The target is a DinB-like domain-containing protein from Deinococcus.

Target sequence: MTPRISELCALLQEANFDPWESVSSVLHLTGPRAERLKAHILETKQNDWKLIGSVVQVPLPPADLASMLEYELQVLRNLEDSSLDLPLQYCDREMTVAGMIRLSARHSVWHAGQMALKHLD

Starting antibody Fv, with heavy (HC) and light (LC) chains each numbered sequentially: VH: QVQLVQSGAEVKKPGASVKVSCKASGYTFTYYYLNWVRQATGQGLEWMGGMNPKTGKTGYAQKFQGRVTMTTNTAISTAYMELSSLRSEDTAVYYCVRGYLYGPGGSSSNDSSPWGQGTLVTVSS VL: QSVLTQPPSASGTPGQRVTISCSGSSSNIGSYYVSWYQQLPGTAPKLLIYSDDDRPSGVPDRFSGSKSGTSASLAIGGLQSEDEADYYCAAADGNEDKSVVFGGGTRLTVL

Predicted starting complex, target first:
Amino acid sequence: MTPRISELCALLQEANFDPWESVSSVLHLTGPRAERLKAHILETKQNDWKLIGSVVQVPLPPADLASMLEYELQVLRNLEDSSLDLPLQYCDREMTVAGMIRLSARHSVWHAGQMALKHLD
Amino acid sequence: QVQLVQSGAEVKKPGASVKVSCKASGYTFTYYYLNWVRQATGQGLEWMGGMNPKTGKTGYAQKFQGRVTMTTNTAISTAYMELSSLRSEDTAVYYCVRGYLYGPGGSSSNDSSPWGQGTLVTVSS
Amino acid sequence: QSVLTQPPSASGTPGQRVTISCSGSSSNIGSYYVSWYQQLPGTAPKLLIYSDDDRPSGVPDRFSGSKSGTSASLAIGGLQSEDEADYYCAAADGNEDKSVVFGGGTRLTVL
């Protein structure tokens, strides 16, 4: 595993599975708002990896959020370093596969924070 | 702007070898996996193998294992496919294909297909 | 034989909708995205559909892809004479690392 893959794996491990302020730290929350935010995180990650899948050969993403968090790490560990620089068109912006992975992680943690805030009180 | 330009047609005898070249332009050569696909006259497409130009790592279809060698010269953005011990059933058009077998292969809507134009190899006595 | 199974031929009249099936297994279509290629006579194949149902720029929206389980389908609506070509599905196959498998091809005739 190259240093770049290892660094991205560490980022993604933290975003998905850290005991604090990760996506997994809010998976247990229930209710209509929590379920909508989890569905949104899942759908966004599925779309992100579909876009990555247009330039890198990757397996289909799973249909549930808990499995999706594991899928991202398994696939990332097996990526070739050169894949990280492949260009993607995201909306009207060009970015790299690595940039897409970082954005997906930030986006999911941002929504995890939204879920956590409503349940802290 | 993406182009894959292949070497010209070849006529070979059974038992010989052929080496087909594929020169890439319009993109960063080492960023994309390269595939080789062949098509016998009136037949379907057959994947032969592929290669990562940055690392030189190859993956060959089991049918061609031991007869095919895929290499690159990154200084001139060129890939090569060599097929040895040729038989009459190896008569086909051979294509190089950029690793976008799963996608359009570029950041621009004006990008062309990531396939080379094809190289006819005829194996006859 | 091809790993992915397609009907060897299909036909339709101008304006009709035609579908072309592609049958695989859990190791390929069931686990990986499907692409579709159009091959006009005497030319290299052209990417028509990728990621199961996405179109490259320049491909008309009357071409659409879909997938269910281990089967994929290409639909061509508003059939035109220029659609007469050979059509191939393709996917990765997890049984052979980094491999690509193709369907046997479907020759579409526009009557």

All structures, and every verdict on whether a change helps, harms or preserves binding, are computed rather than measured.

## Mutant 1

HC N52E with LC S31A gives a predicted gain in binding over the starting design. In CDR-H2, HC N52 hydrogen-bonds to target E80. The longer glutamate lies against E80 and hydrogen-bonds to target S82, which may offset the cost of bringing like charges together.

In CDR-L1, LC position 31 keeps its backbone hydrogen bond to target L60, which needs no serine hydroxyl. Elsewhere, HC Y100 loses contact with target V55. Neither change is tested alone, and both carry forward.

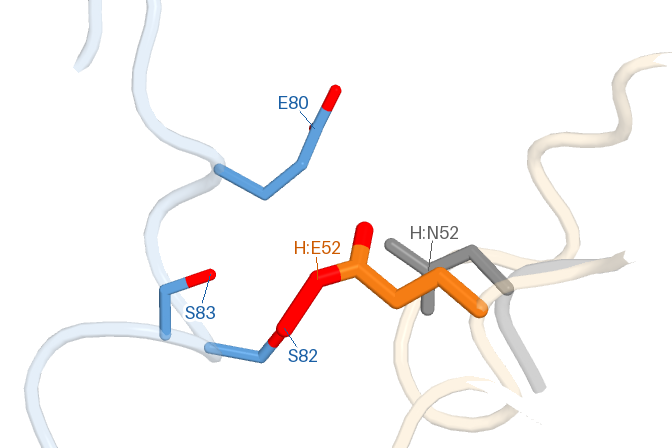
HC N52E near target E80, S82 and S83, with the old side chain gray, the new one orange and target residues blue. Dashes in these pictures mark polar contacts in a single prediction; the discussion ignores those that don't recur across predictions.

## Mutant 2

HC Y31D with LC A31F is predicted to impair binding relative to mutant 1. In CDR-H1, HC Y31 rests against target D85, whereas aspartate only grazes target L86. Trading a ring for a negative charge near D85 is a plausible cost. LC F31 keeps the backbone bond and adds contact with target P59, but the pair is dropped.

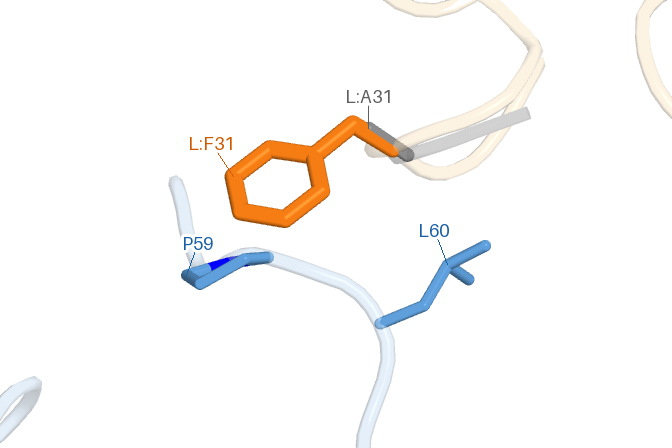
LC A31F beside target P59 and L60.

## Mutant 3

HC Y31N/K54R/G103T/G105N brings a large predicted loss. The complex cannot be modelled reliably, so the new contacts are unknown. Previously, HC Y31 meets target D85 and HC K54 meets target S82. In CDR-H3, HC G103 shares a backbone hydrogen bond with target S54, and HC G105 skims target S54 and V55. Glycines may let the loop fit against this helix, though the four changes cannot be separated. Mutant 1 stays.

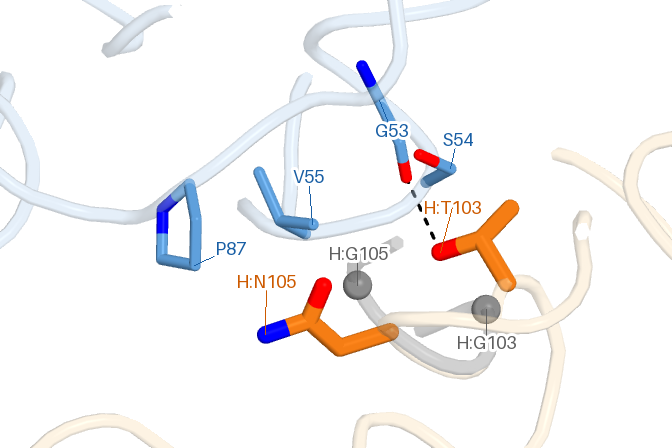
HC G103T/G105N with target G53, S54, V55 and P87.

## Mutant 4

HC Y33H with LC D53N leaves predicted binding essentially unchanged. In CDR-L2, the salt bridge from LC D53 to target K50 becomes a hydrogen bond, while LC D54 still supplies a countercharge. HC H33 brushes target S82, where tyrosine had no steady partner.

HC Y100 regains target V55, but HC Y31, Y32 and E52 lose their packing against target D85, L86 and E80, respectively. These shifts may cancel out. Neither change is kept here.

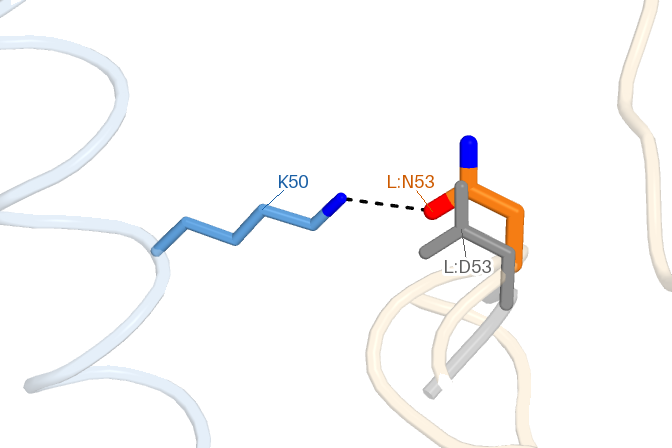
LC D53N beside target K50.

## Mutant 5

For HC G106L/S107G, the result is a predicted loss. The leucine gives CDR-H3 a new nonpolar contact with target P87, while removing the serine ends light contacts with target P87 and E94. The contacts do not readily explain the loss, but moving a glycine may alter the loop's preferred shape. Mutant 1 remains the best design so far.

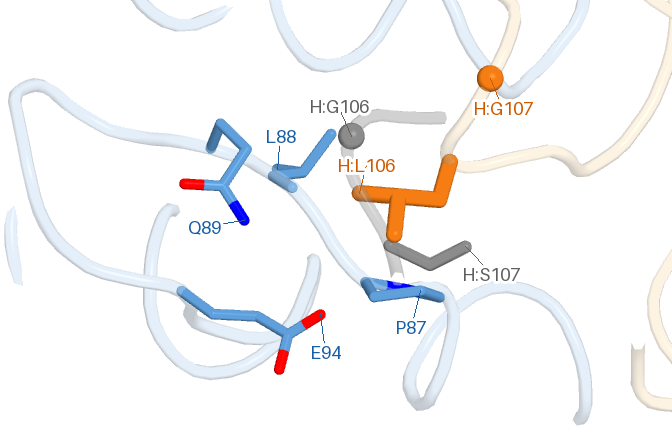
HC G106L/S107G with target P87, L88, Q89 and E94.

## Mutant 6

HC E52N/G106S is predicted to impair binding. The restored asparagine recovers its hydrogen bond to target E80 but gives up the one to target S82, and HC S106 makes only a glancing contact with target P87. Together with mutant 1, this suggests that glutamate suits HC position 52 despite the nearby acid, although both comparisons include a second change. HC E52 and G106 stay.

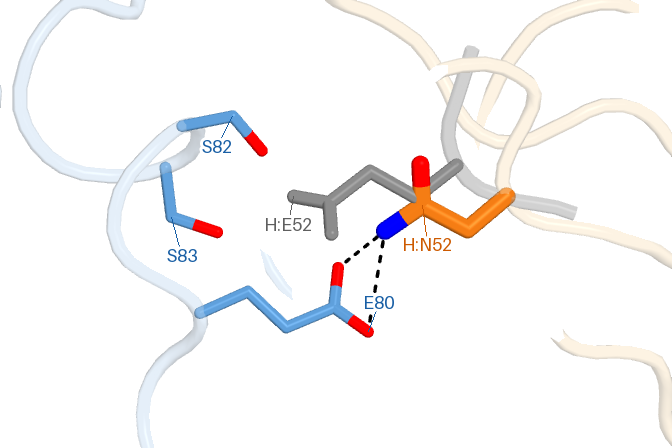
HC E52N near target E80, S82 and S83.

## Mutant 7

Combining HC G105N with LC D53H/D54E produces a large predicted loss. Target K50 remains engaged: LC H53 replaces a salt bridge with a hydrogen bond, and LC E54 keeps the other bridge while lying against the lysine. HC N105 loses the glycine's faint contacts with target S54 and V55.

These differences seem small for such a loss. HC G105N also occurs in mutant 3, making it a suspect, though an unproven one. Nothing carries forward.

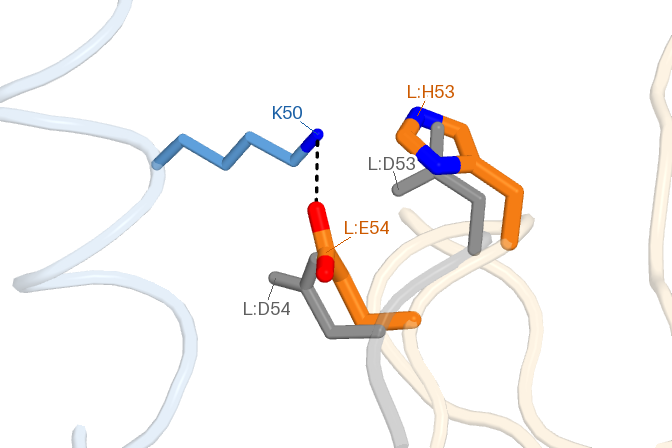
LC D53H/D54E around target K50.

## Mutant 8

HC Y31W with LC Y33P/K98S is predicted to impair binding severely. No dependable model of the complex emerges. The replaced residues all had partners: HC Y31 against target D85, LC Y33 against target K50 and L60, and LC K98, in CDR-L3, in a salt bridge with target E80. Proline removes a broad aromatic surface and constrains the CDR-L1 backbone, and serine cannot supply lysine's charge. Any of the three could contribute, and mutant 1 stands.

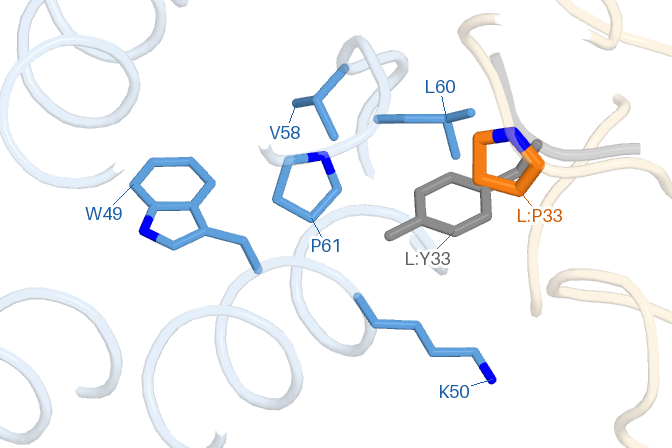
LC Y33P laid onto the earlier design's pose, with target W49, K50, V58, L60 and P61.

## Mutant 9

HC P104L/S107E with LC S99D yields a predicted loss. HC L104 and LC D99 give up light contacts with target S54 and Q57, respectively, and HC Y102 also leaves Q57. New hydrogen bonds link the HC E107 backbone and HC Y100 to the backbone of target S54, and HC Y33 to target S82. The extra bonds evidently do not suffice, perhaps because the proline helps shape CDR-H3. All three changes are discarded.

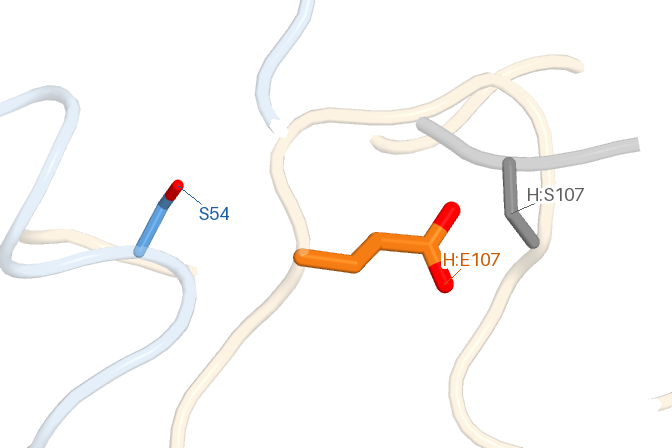
HC S107E near target S54, with the old binder laid onto the new pose.

## Mutant 10

With HC Y32L/S107R, predicted binding holds about level. HC Y32 covers target L86 and P87, whereas the smaller leucine only grazes L86, and HC Y31 loses target D85. HC R107 brushes target P87 without forming a salt bridge to nearby target E94. The contacts do not explain why the reduced packing is tolerated. Mutant 1 is still the best design so far.

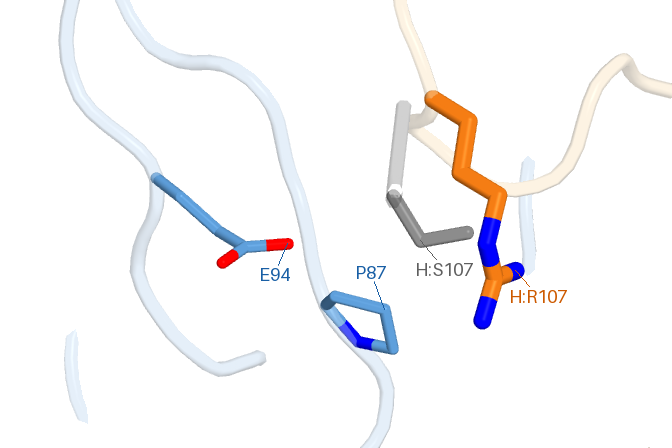
HC S107R with target P87 and E94.

## Mutant 11

HC Y31R/Y33H with LC S51T/D53N is predicted to improve binding. HC R31 exchanges the tyrosine's contact with target D85 for packing along target P87 and a salt bridge to target E94, a good match for a long, positively tipped side chain. HC H33 settles against target L86 as HC Y32 leaves it, and HC E52 stops packing against target E80.

LC T51, with its extra methyl, touches target S54 as well as K50, and LC N53 again hydrogen-bonds to K50. Because HC Y33H with LC D53N is neutral in mutant 4, the gain probably depends on HC Y31R, LC S51T or both. All four changes carry forward.

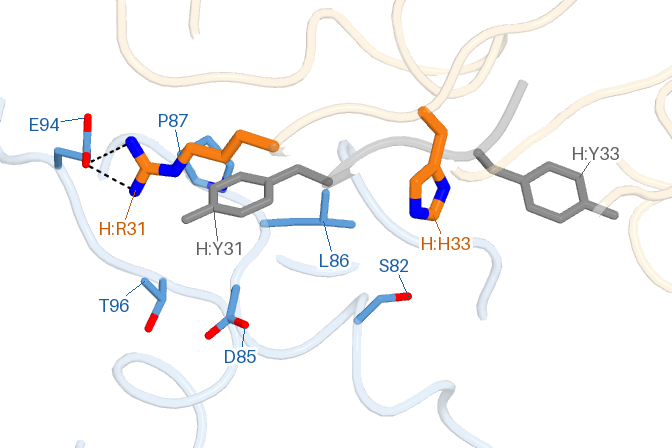
HC Y31R/Y33H with target S82, D85, L86, P87 and E94.

## Mutant 12

HC R31W/G105L shows a large predicted loss against mutant 11. Tryptophan cannot keep the salt bridge and only skims target L86, P87 and E94, while HC L105 finds no steady partner. CDR-H3 contacts also shift: HC Y100 gains target L86 and HC P104 gains target S54, but HC Y102 loses target V56. Losing the arginine, crowding a glycine position, or both could be responsible. Mutant 11 is retained.

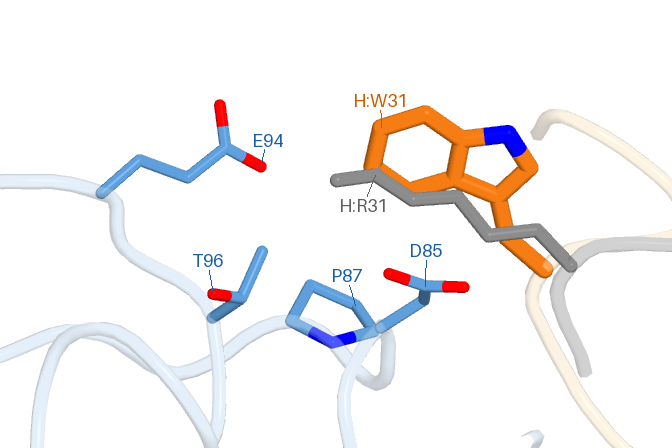
HC R31W with target D85, P87, E94 and T96.

## Mutant 13

HC H33S with LC Y32V/Y33K is predicted to impair binding sharply. The binder's placement becomes uncertain, leaving only the old contacts to interpret. HC H33 touches target L86, LC Y32 spans target Q57, V58 and P59, and LC Y33 lies against target K50 and L60. Serine and valine probably cover less surface, and lysine would put a positive charge near target K50. Mutant 11 remains the best design so far.

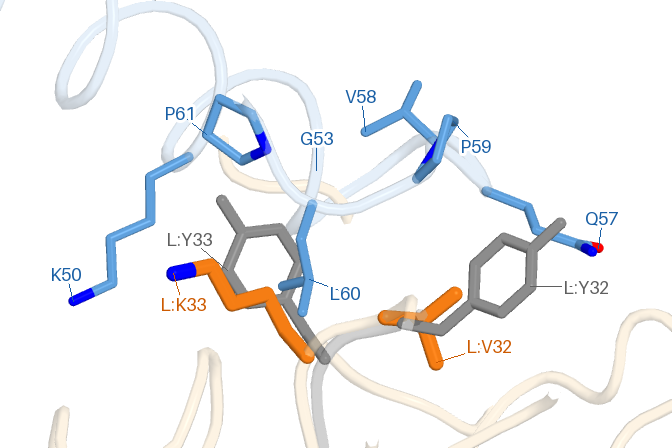
LC Y32V/Y33K laid onto the earlier design's pose, with target K50, G53 and Q57 through P61.

## Mutant 14

HC Y102Q/D111S with LC Y32W gives a predicted gain. LC W32 covers the same target residues as the tyrosine, Q57, V58 and P59, with a larger ring system. HC Q102 only brushes target Q57, giving up the tyrosine's packing against target V56 and Q57 and its hydrogen bond to the Q57 backbone. HC position 111 has no steady contact before or after.

Meanwhile, HC Y100 gains target S54 and Q57, and HC R31 hydrogen-bonds to the backbone of target D85. The broader ring or the resettled CDR-H3 may explain the gain, but no change is isolated. All three are kept.

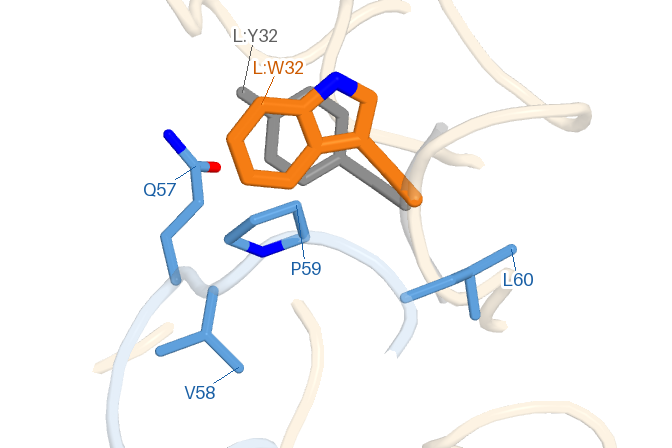
LC Y32W against target Q57, V58, P59 and L60.

## Final design

Mutant 14 is the best overall, with a large predicted gain over the start and a confidently modelled interface. It carries HC Y31R/Y33H/N52E/Y102Q/D111S and LC S31A/Y32W/S51T/D53N.

Final sequence: VH: QVQLVQSGAEVKKPGASVKVSCKASGYTFTRYHLNWVRQATGQGLEWMGGMEPKTGKTGYAQKFQGRVTMTTNTAISTAYMELSSLRSEDTAVYYCVRGYLQGPGGSSSNSSSPWGQGTLVTVSS VL: QSVLTQPPSASGTPGQRVTISCSGSSSNIGAWYVSWYQQLPGTAPKLLIYTDNDRPSGVPDRFSGSKSGTSASLAIGGLQSEDEADYYCAAADGNEDKSVVFGGGTRLTVL

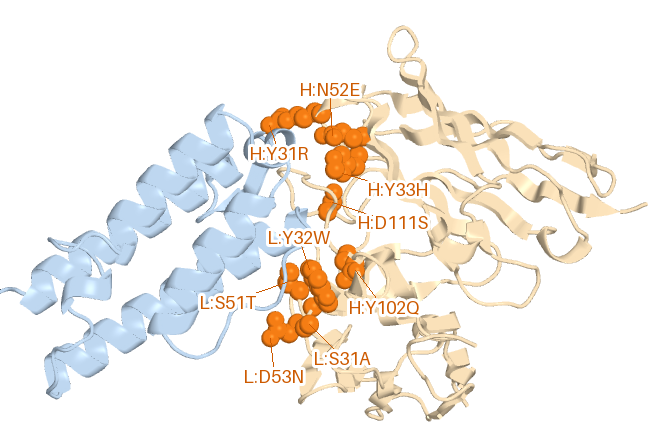
The final complex, with the target pale blue, the binder pale orange and side chains that differ from the start as orange spheres.

The predictions favor aromatic cover over the target's helix and loop from K50 to P61, supplied by LC W32, LC Y33, LC Y50 and HC Y100. LC A31 anchors the same loop through a backbone bond to target L60. Around target K50, they favor an acid at LC 54, a hydrogen-bonding partner at LC 53 that need not be charged, and a small residue such as threonine at LC 51.

On the target's acidic side, they favor arginine at HC 31, which in the final model meets target P87 and the D85 backbone rather than E94. Glutamate at HC 52 reaches target S82, while HC K57 pairs with target E80.

They argue against replacing HC G105 or LC Y33, or placing tryptophan, aspartate or asparagine at HC 31. Each of these appears only in mutants with predicted losses, though always alongside other changes. Added contacts alone are a poor guide, since several mutants gain them and still lose predicted binding.